The target was an HPr domain-containing protein from Eubacteriales.

Target sequence: MISVKIRIDSVDKVKKFSSIITKENLNCELVEGVYILDAKSIMGIFSLDLTKPIQLNIHSDDKEILNKLQDFIVNE

Starting nanobody, numbered sequentially along the chain: QLQLVESGGGLVQAGGSMRLSCAASGSISDKAFGWHRQAPGKQRELVAAIYSEKALYDDSVKGRFTISRDNTKNTVYLQMNSLKVEDTAVYYCARFGYDIDEPSYWGQGTQVTVSS

Here is the predicted structure of the unmutated complex.
Amino acid sequence: MISVKIRIDSVDKVKKFSSIITKENLNCELVEGVYILDAKSIMGIFSLDLTKPIQLNIHSDDKEILNKLQDFIVNE
Amino acid sequence: QLQLVESGGGLVQAGGSMRLSCAASGSISDKAFGWHRQAPGKQRELVAAIYSEKALYDDSVKGRFTISRDNTKNTVYLQMNSLKVEDTAVYYCARFGYDIDEPSYWGQGTQVTVSS
């Protein structure tokens, strides 16, 4: 499992992020405190505080996926 | 099924303001909605989305457009300020399904024309 922090604070970023995880058939979760949400769910995404970095869990060992998500990845 | 009817479009000078309305035939209180636009020869693009009291915007309209809702009137709004000629498009209201890429219902659209 790969874990990174992301920022998706505009509809353009949410659409691009969603398109990538769907096209790559990724099993991903967004984590905020005790809440663990399907990264594809629009109602789940809107339940989060998108003004802050959000933890993304990717259930894959393929580190090449991080190159495709680099525009969203933040370092704290 | 759910019907969405847009209104409020028309002709406006650049720098002007306009408010679009999207009347829904049913409750909107637990659903996510978006305004999309399609300029001539372009693909339809999402410009604003709302769920509950949370809104997100495309960077090209952030600070100029405001999406809002009135649950008692089953209506979603788009307030457009500081309009530019490049905002000229047919504006569509849509209700989302599970993800942001697959709206479940679309309105017929309302034309917004911004003249210089």
């Amino acid at each position: 499992m790969i874990s990174v922090k992301i920022r998706i604070d505009s509809v353009d970023k949410v659409k691009k992020f969603s398109s990538i995880i769907t096209k790559e058939n990724l099993n991903c979760e967004l984590v905020e405190g005790v809440y663990i949400l399907d990264a594809k769910s629009i109602m789940g995404i809107f339940s989060l505080d998108l003004t802050k970095p959000i933890q993304l869990n990717i259930h894959s060992d393929d580190k090449e996926i991080l190159n495709k998500l680099q525009d969203f990845i933040v370092n704290e | 099924q759910l019907q969405l009817v847009e209104s409020g479009g028309g002709l406006v000078q650049a720098g002007g303001s306009m408010r679009l309305s999207c009347a829904a035939s049913g409750s909107i209180s637990d659903k996510a909605f978006g305004w999309h636009r399609q300029a001539p020869g372009k693909q339809r693009e999402l410009v604003a989305a709302i769920y509950s009291e949370k809104a997100l915007y495309d960077d090209s309209v952030k600070g100029r457009f405001t999406i809002s809702r009135d649950n008692t009137k089953n209506t979603v709004y788009l307030q457009m300020n500081s309009l530019k000629v490049e905002d000229t498009a047919v504006y569509y209201c849509a209700r989302f399904g599970y993800d942001i890429d697959e709206p479940s219902y679309w309105g017929q659209g309302t034309q917004v024309t911004v003249s210089s």

All structures and binding outcomes described here were predicted by computation, not measured.

## Trial 1: L56F

The substitution L56F replaced a CDR2 leucine that lay against target residues S10, V11, F46 and L50. The predicted loss was large, and the starting design remained the running best. The variant could not be placed reliably on the target, perhaps because the site had no room for a rigid aromatic ring.

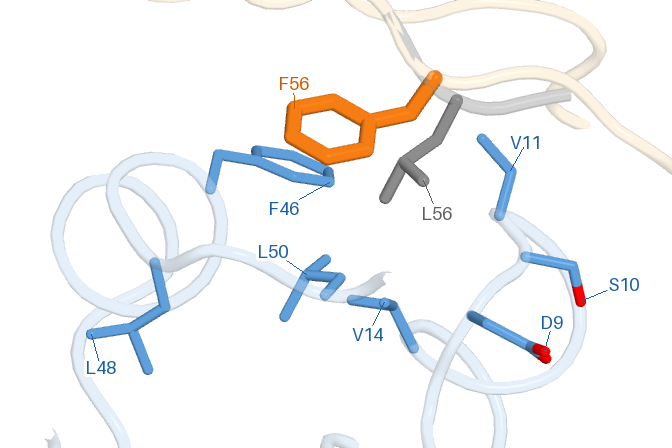
L56F is shown with the old side chain in gray, the new one in orange, and target residues including S10, V11, F46 and L50 in blue. Throughout, dashed lines are the polar contacts of just the one model drawn; the description keeps to bonds found in a majority of the models.

## Trial 2: A32L and D101M

A32L enlarged a CDR1 alanine that had no stable target contact, while D101M removed a CDR3 salt bridge to target K15. The calculation favored the pair, which became the running best. L32 reached target M43 and F46, and M101 rested against K15, I42 and F46. Covering this nonpolar surface plausibly outweighed the lost salt bridge, although neither substitution could be credited alone.

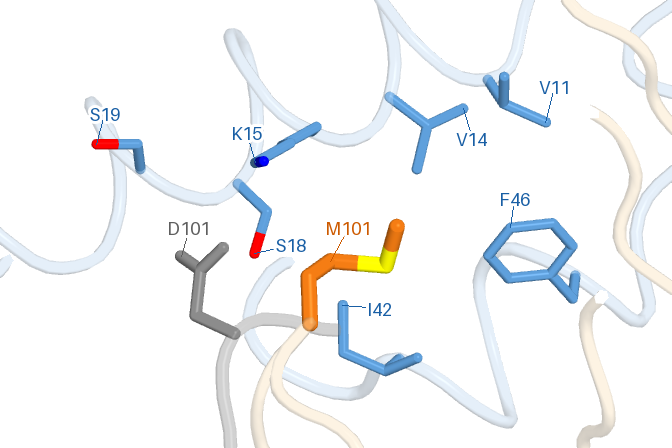
D101M is shown with target V14, K15, I42 and F46.

## Trial 3: Y51M and M101G

Y51M replaced a CDR2 ring touching target M43, F46 and S47, and M101G removed the side chain lying on K15, I42 and F46. Predicted affinity fell, so both were discarded. M51 retained the tyrosine's partners, but G101 made no lasting contact. Lost packing at position 101 was a likely contributor, possibly alongside greater loop flexibility.

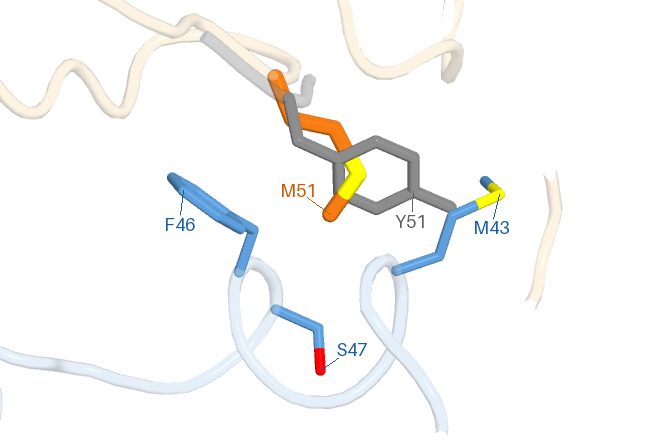
Y51M appears beside target M43, F46 and S47.

## Trial 4: L56I and Y57V

L56I and Y57V altered adjacent CDR2 residues. L56 touched target D9, S10, V11, V14, F46 and L50, while Y57 formed a backbone-to-backbone hydrogen bond with V11. The variant scored below the running best. V57 preserved that bond, which requires no particular side chain, but I56 lost D9 and V14. Isoleucine branches nearer the backbone than leucine and may have fitted less well, though the valine could also have contributed.

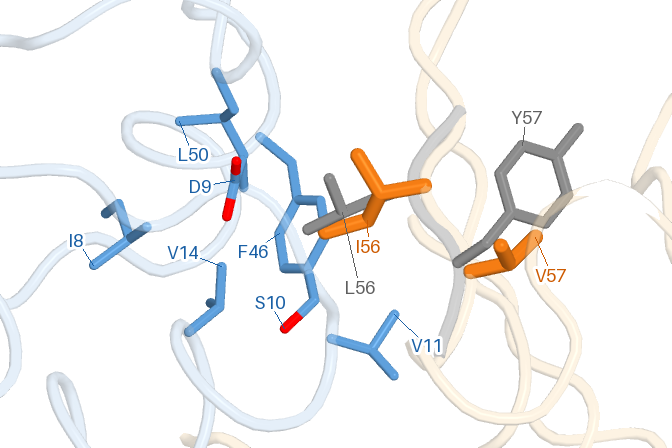
L56I and Y57V are shown with target D9, S10, V11, V14 and F46.

## Trial 5: L56M

L56M alone put an unbranched side chain in place of the leucine nestled among target D9 to V11, V14, F46 and L50. The calculation strongly disfavored it. M56 kept these partners except D9, and in CDR3, I100 took over packing against target I42 from M101. These modest shifts did not readily explain so large a loss, but hydrophobicity alone appeared insufficient at position 56.

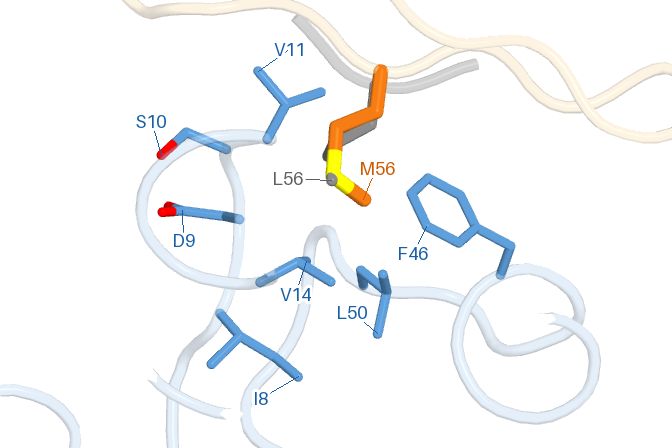
L56M is shown among target D9, V11, V14, F46 and L50.

## Trial 6: I100Y

I100Y introduced an aromatic ring at a CDR3 position that now only grazed target I42. Predicted affinity was essentially unchanged, and the running best kept its isoleucine. The tyrosine also just brushed I42, suggesting that its extra bulk lay mostly outside the interface.

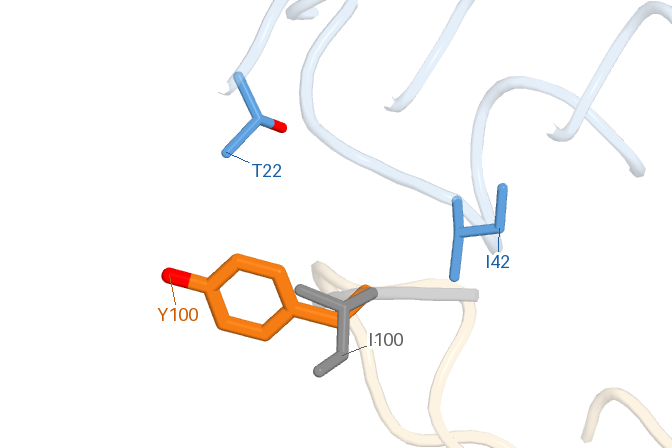
I100Y appears with target T22 and I42.

## Trial 7: L32W and L56I

L32W enlarged the CDR1 leucine on target M43 and F46, while L56I again reshaped the residue contacting D9 to V11, V14, F46 and L50. The pair scored far below the running best, and no dependable binding arrangement emerged. Because a variant carrying I56 had still docked in trial 4, crowding by tryptophan was a reasonable suspicion, though it was not tested alone.

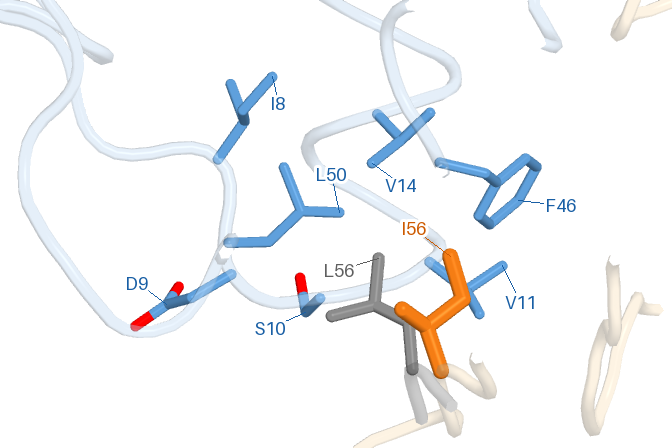
L56I is shown with target S10, V11, V14, F46 and L50.

## Trial 8: G97A and S104D

In CDR3, G97A added a methyl group to a glycine that scarcely met target M43, and S104D replaced a serine with no persistent contact. The modelled interface improved, and both were carried forward.

Neither new residue held a steady contact with the target. Instead, binder D99 gained packing and a hydrogen bond with target S41, plus a hydrogen bond to the I42 backbone. The pair may therefore have acted indirectly, favoring a loop shape that presented D99 to the target.

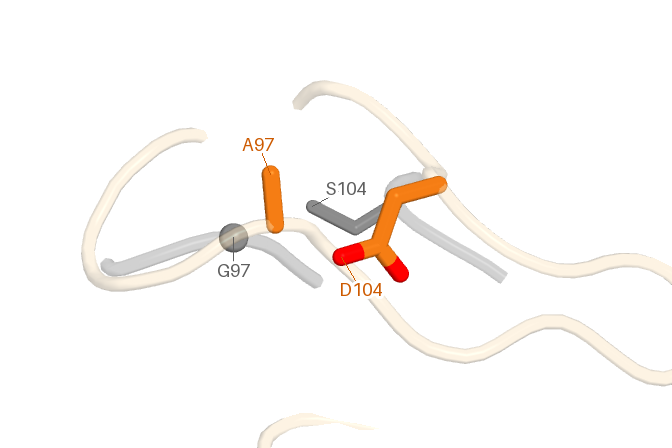
G97A and S104D are shown with no target residue near enough to be drawn.

## Trial 9: K54L and I100W

K54L removed the charge from a CDR2 residue resting on target F46, and I100W enlarged the residue skimming I42. Predicted affinity fell sharply, leaving the running best in place. The model gave no trustworthy placement, so contacts could not explain the loss or assign it to either substitution.

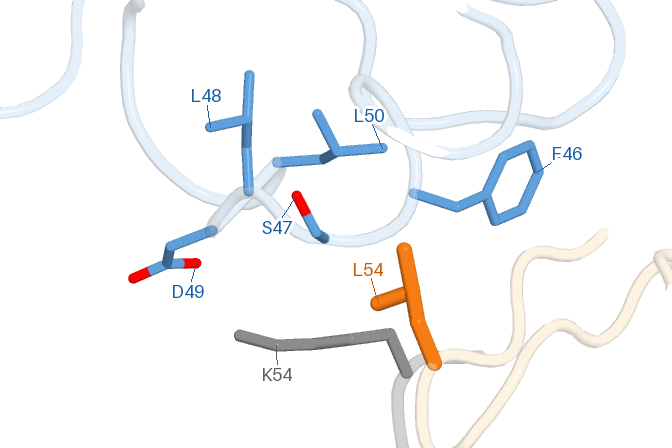
K54L appears beside target F46, S47, L48, D49 and L50.

## Trial 10: Y51L and D99Y

Y51L replaced the ring on target M43 and F46. D99Y replaced the aspartate that hydrogen-bonded to target S41 and the backbone of I42 and M43. The result was a predicted loss. L51 touched F46 and S47 but not M43, while Y99 merely leaned on S41. Backbone NH groups at the start of a helix often welcome a carboxylate, so losing the aspartate beside I42 and M43 probably contributed.

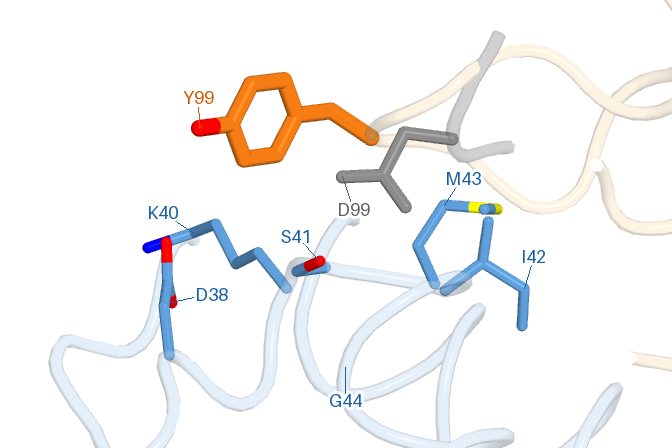
D99Y is shown with target K40, S41, I42 and M43.

## Trial 11: K54R and D99Y

K54R exchanged the lysine on target F46 for arginine, while D99Y again removed the aspartate bonded to S41, I42 and M43. This combination was disfavored by the calculation. R54 hydrogen-bonded to the target backbone at S47 and L48 and also reached D49, but Y99 hardly engaged the target. The new CDR2 bonds apparently failed to compensate for those lost in CDR3.

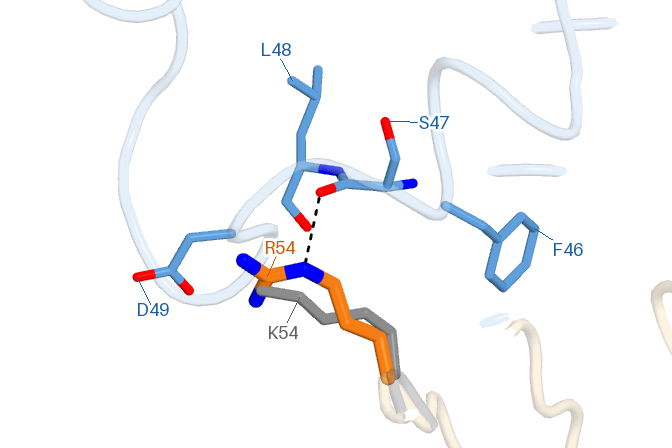
K54R is shown next to target F46, S47, L48 and D49.

## Trial 12: Y51G and K54L

Y51G deleted the side chain covering target M43 and F46, and K54L changed its neighbor on F46. The modelled interface deteriorated relative to the running best. L54 contacted F46 and L50, but G51 only brushed F46, and binder D99 lost its bonds to target S41 and I42. Removing the ring may have loosened the fit beyond CDR2, although the two effects were not separated.

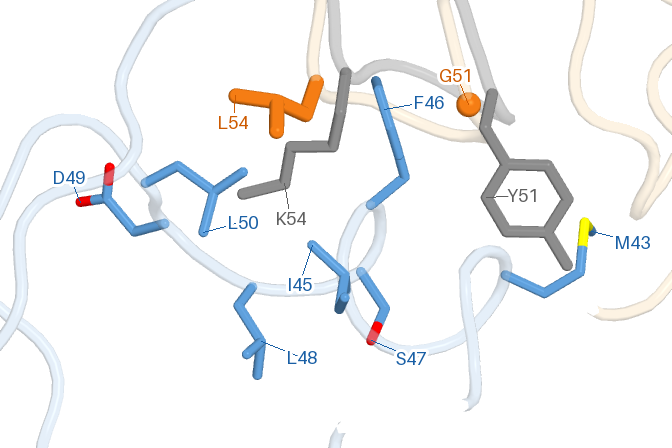
K54L and Y51G appear with target M43, F46, S47 and L50.

## Trial 13: I100T

I100T placed a smaller, polar residue at the CDR3 position that made only glancing contact with target I42. Predicted affinity rose, and this design became the running best. T100 remained marginal to the interface, but neighboring M101 gained packing against target V14. As in trial 8, the benefit seemed indirect, perhaps a small adjustment of the loop that seated the methionine better.

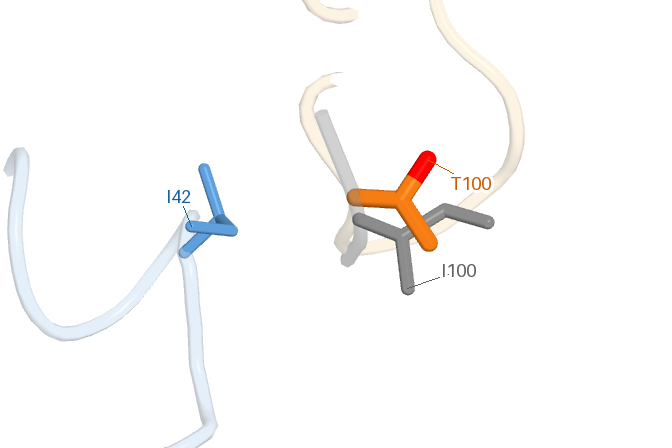
I100T is shown beside target I42.

## Trial 14: D30Q and L56M

D30Q neutralized a CDR1 residue at the fringe of target M43, and L56M replaced the leucine touching D9 to V11, V14, F46 and L50. The pair scored below the running best. Q30 stayed peripheral, while M56 again lacked the D9 contact. Together with trial 5, this suggested a preference for leucine's branched shape.

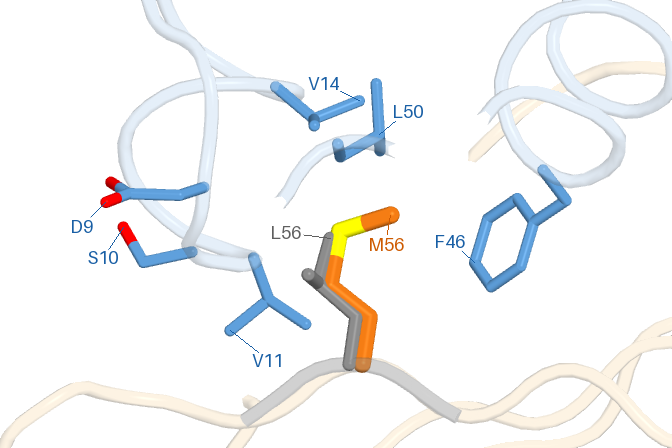
L56M appears among target D9, S10, V11, V14, F46 and L50.

## Trial 15: Y98I and M101V

Y98I replaced a CDR3 ring on target M43, and M101V shortened the side chain spanning V14, K15 and I42. A predicted loss followed, and neither was kept. I98 had no stable contact, V101 missed V14, and binder D99 lost its bonds to target S41 and I42. The smaller, beta-branched residues may have both reduced the loop's reach and changed its shape.

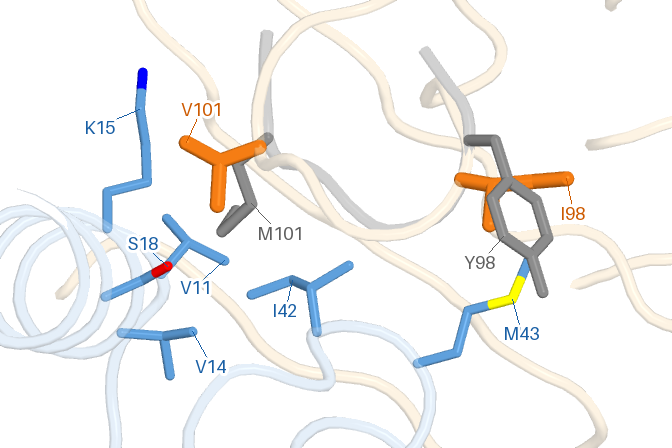
M101V and Y98I are shown with target V14, K15, I42 and M43.

## Trial 16: D99E and M101N

D99E lengthened the acidic side chain bonded to target S41, I42 and M43, while M101N made the residue on V14, K15 and I42 polar. The modelled interface deteriorated markedly. E99 made no steady contact, and N101 left V14 and K15, hydrogen-bonding instead to the target backbone at K40 and I42. Preserving the negative charge was not enough in this pair, which appeared to reposition the loop on the target.

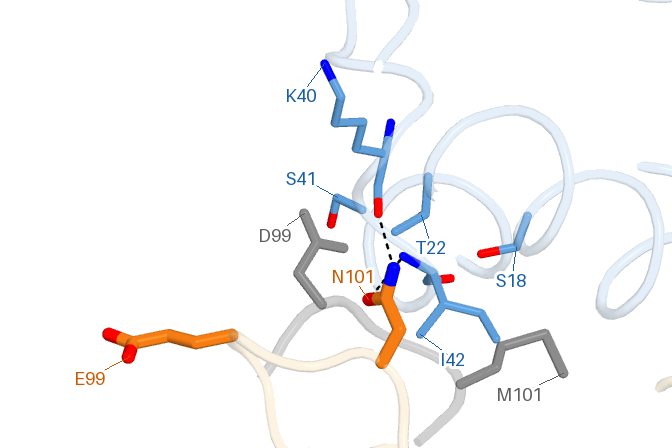
M101N and D99E are shown near target K40, S41 and I42, with the old binder overlaid on the new pose.

## Trial 17: D99R

D99R alone reversed the charge of the residue bonded to target S41 and the I42 and M43 backbone. It scored far below the running best. R99 only skirted target K40 and I42, and the hydrogen bonds disappeared. This isolated change supported the inference that the site prefers a short hydrogen-bond acceptor, a role that the long, positive arginine side chain cannot fill.

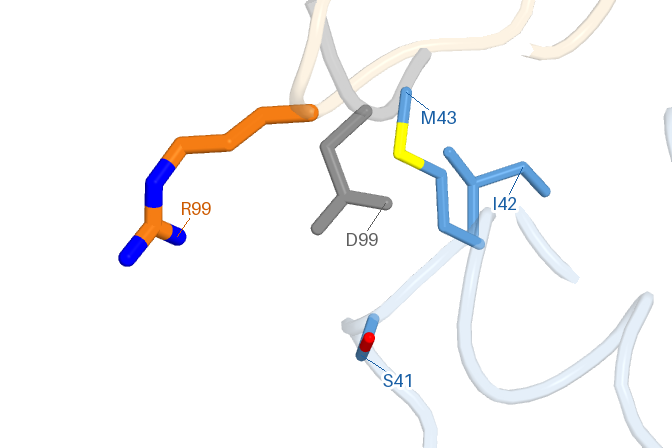
D99R appears beside target S41, I42 and M43.

## Trial 18: Y98S and M101N

Y98S removed the ring on target M43, and M101N replaced the methionine on V14, K15 and I42. Predicted affinity dropped steeply, so neither was retained. S98 scarcely reached M43, N101 again bonded to the target backbone at K40 and I42, and binder D99 lost its bonds to S41 and I42. Besides sacrificing nonpolar packing, the pair may have set asparagine in competition with D99.

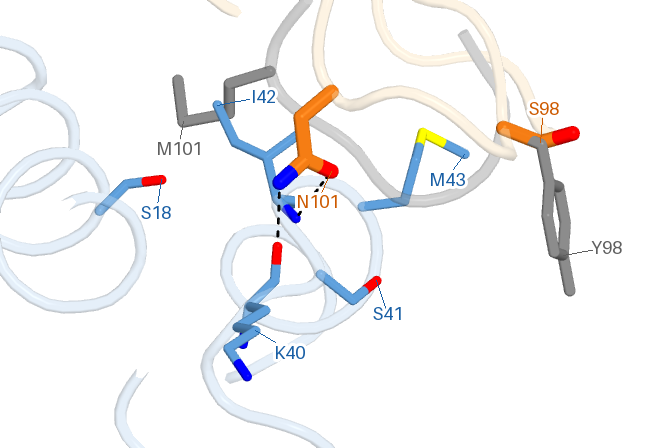
M101N and Y98S are shown near target K40, S41, I42 and M43, with the old binder overlaid on the new pose.

## The resulting design

The best design overall came from trial 13 and carried A32L, G97A, I100T, D101M and S104D. It scored far above the starting nanobody, and its interface was predicted with confidence.

Final sequence: QLQLVESGGGLVQAGGSMRLSCAASGSISDKLFGWHRQAPGKQRELVAAIYSEKALYDDSVKGRFTISRDNTKNTVYLQMNSLKVEDTAVYYCARFAYDTMEPDYWGQGTQVTVSS

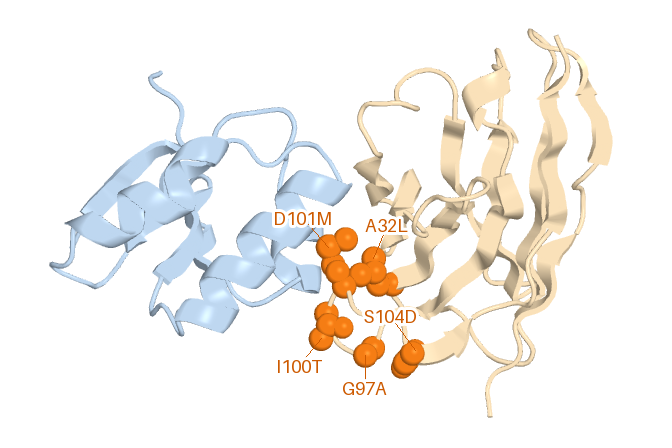
The final complex is shown with the target in pale blue, the binder in pale orange, and side chains that differ from the start as orange spheres.

The predictions favored a binder that covered the target's nonpolar surface at V11, V14, I42, M43, F46 and L50 with closely fitting side chains. Binder L32, A49, Y51, K54 and L56 gathered around target F46, with leucine preferred at position 56. Tyrosines at 51 and 98 covered target M43, and a long, nonpolar methionine at 101 spanned V14, K15 and I42. Framework L46 added packing against target V11.

The favored polar contacts relied largely on the target backbone. A short, acidic aspartate at binder position 99 engaged S41 and the backbone of I42 and M43, while binder Y57 and K62 bonded to the backbone of V11 and D9, respectively. A97 with D104, and a small polar threonine at 100, appeared to help by arranging CDR3.

The calculations argued against phenylalanine or methionine at binder position 56 and arginine at 99. With less certainty, because these changes came in pairs, they also disfavored tryptophan at 32, isoleucine at 56, tyrosine or glutamate at 99, replacement of K54, loss of the ring at 51 or 98, and a shorter or polar residue at 101.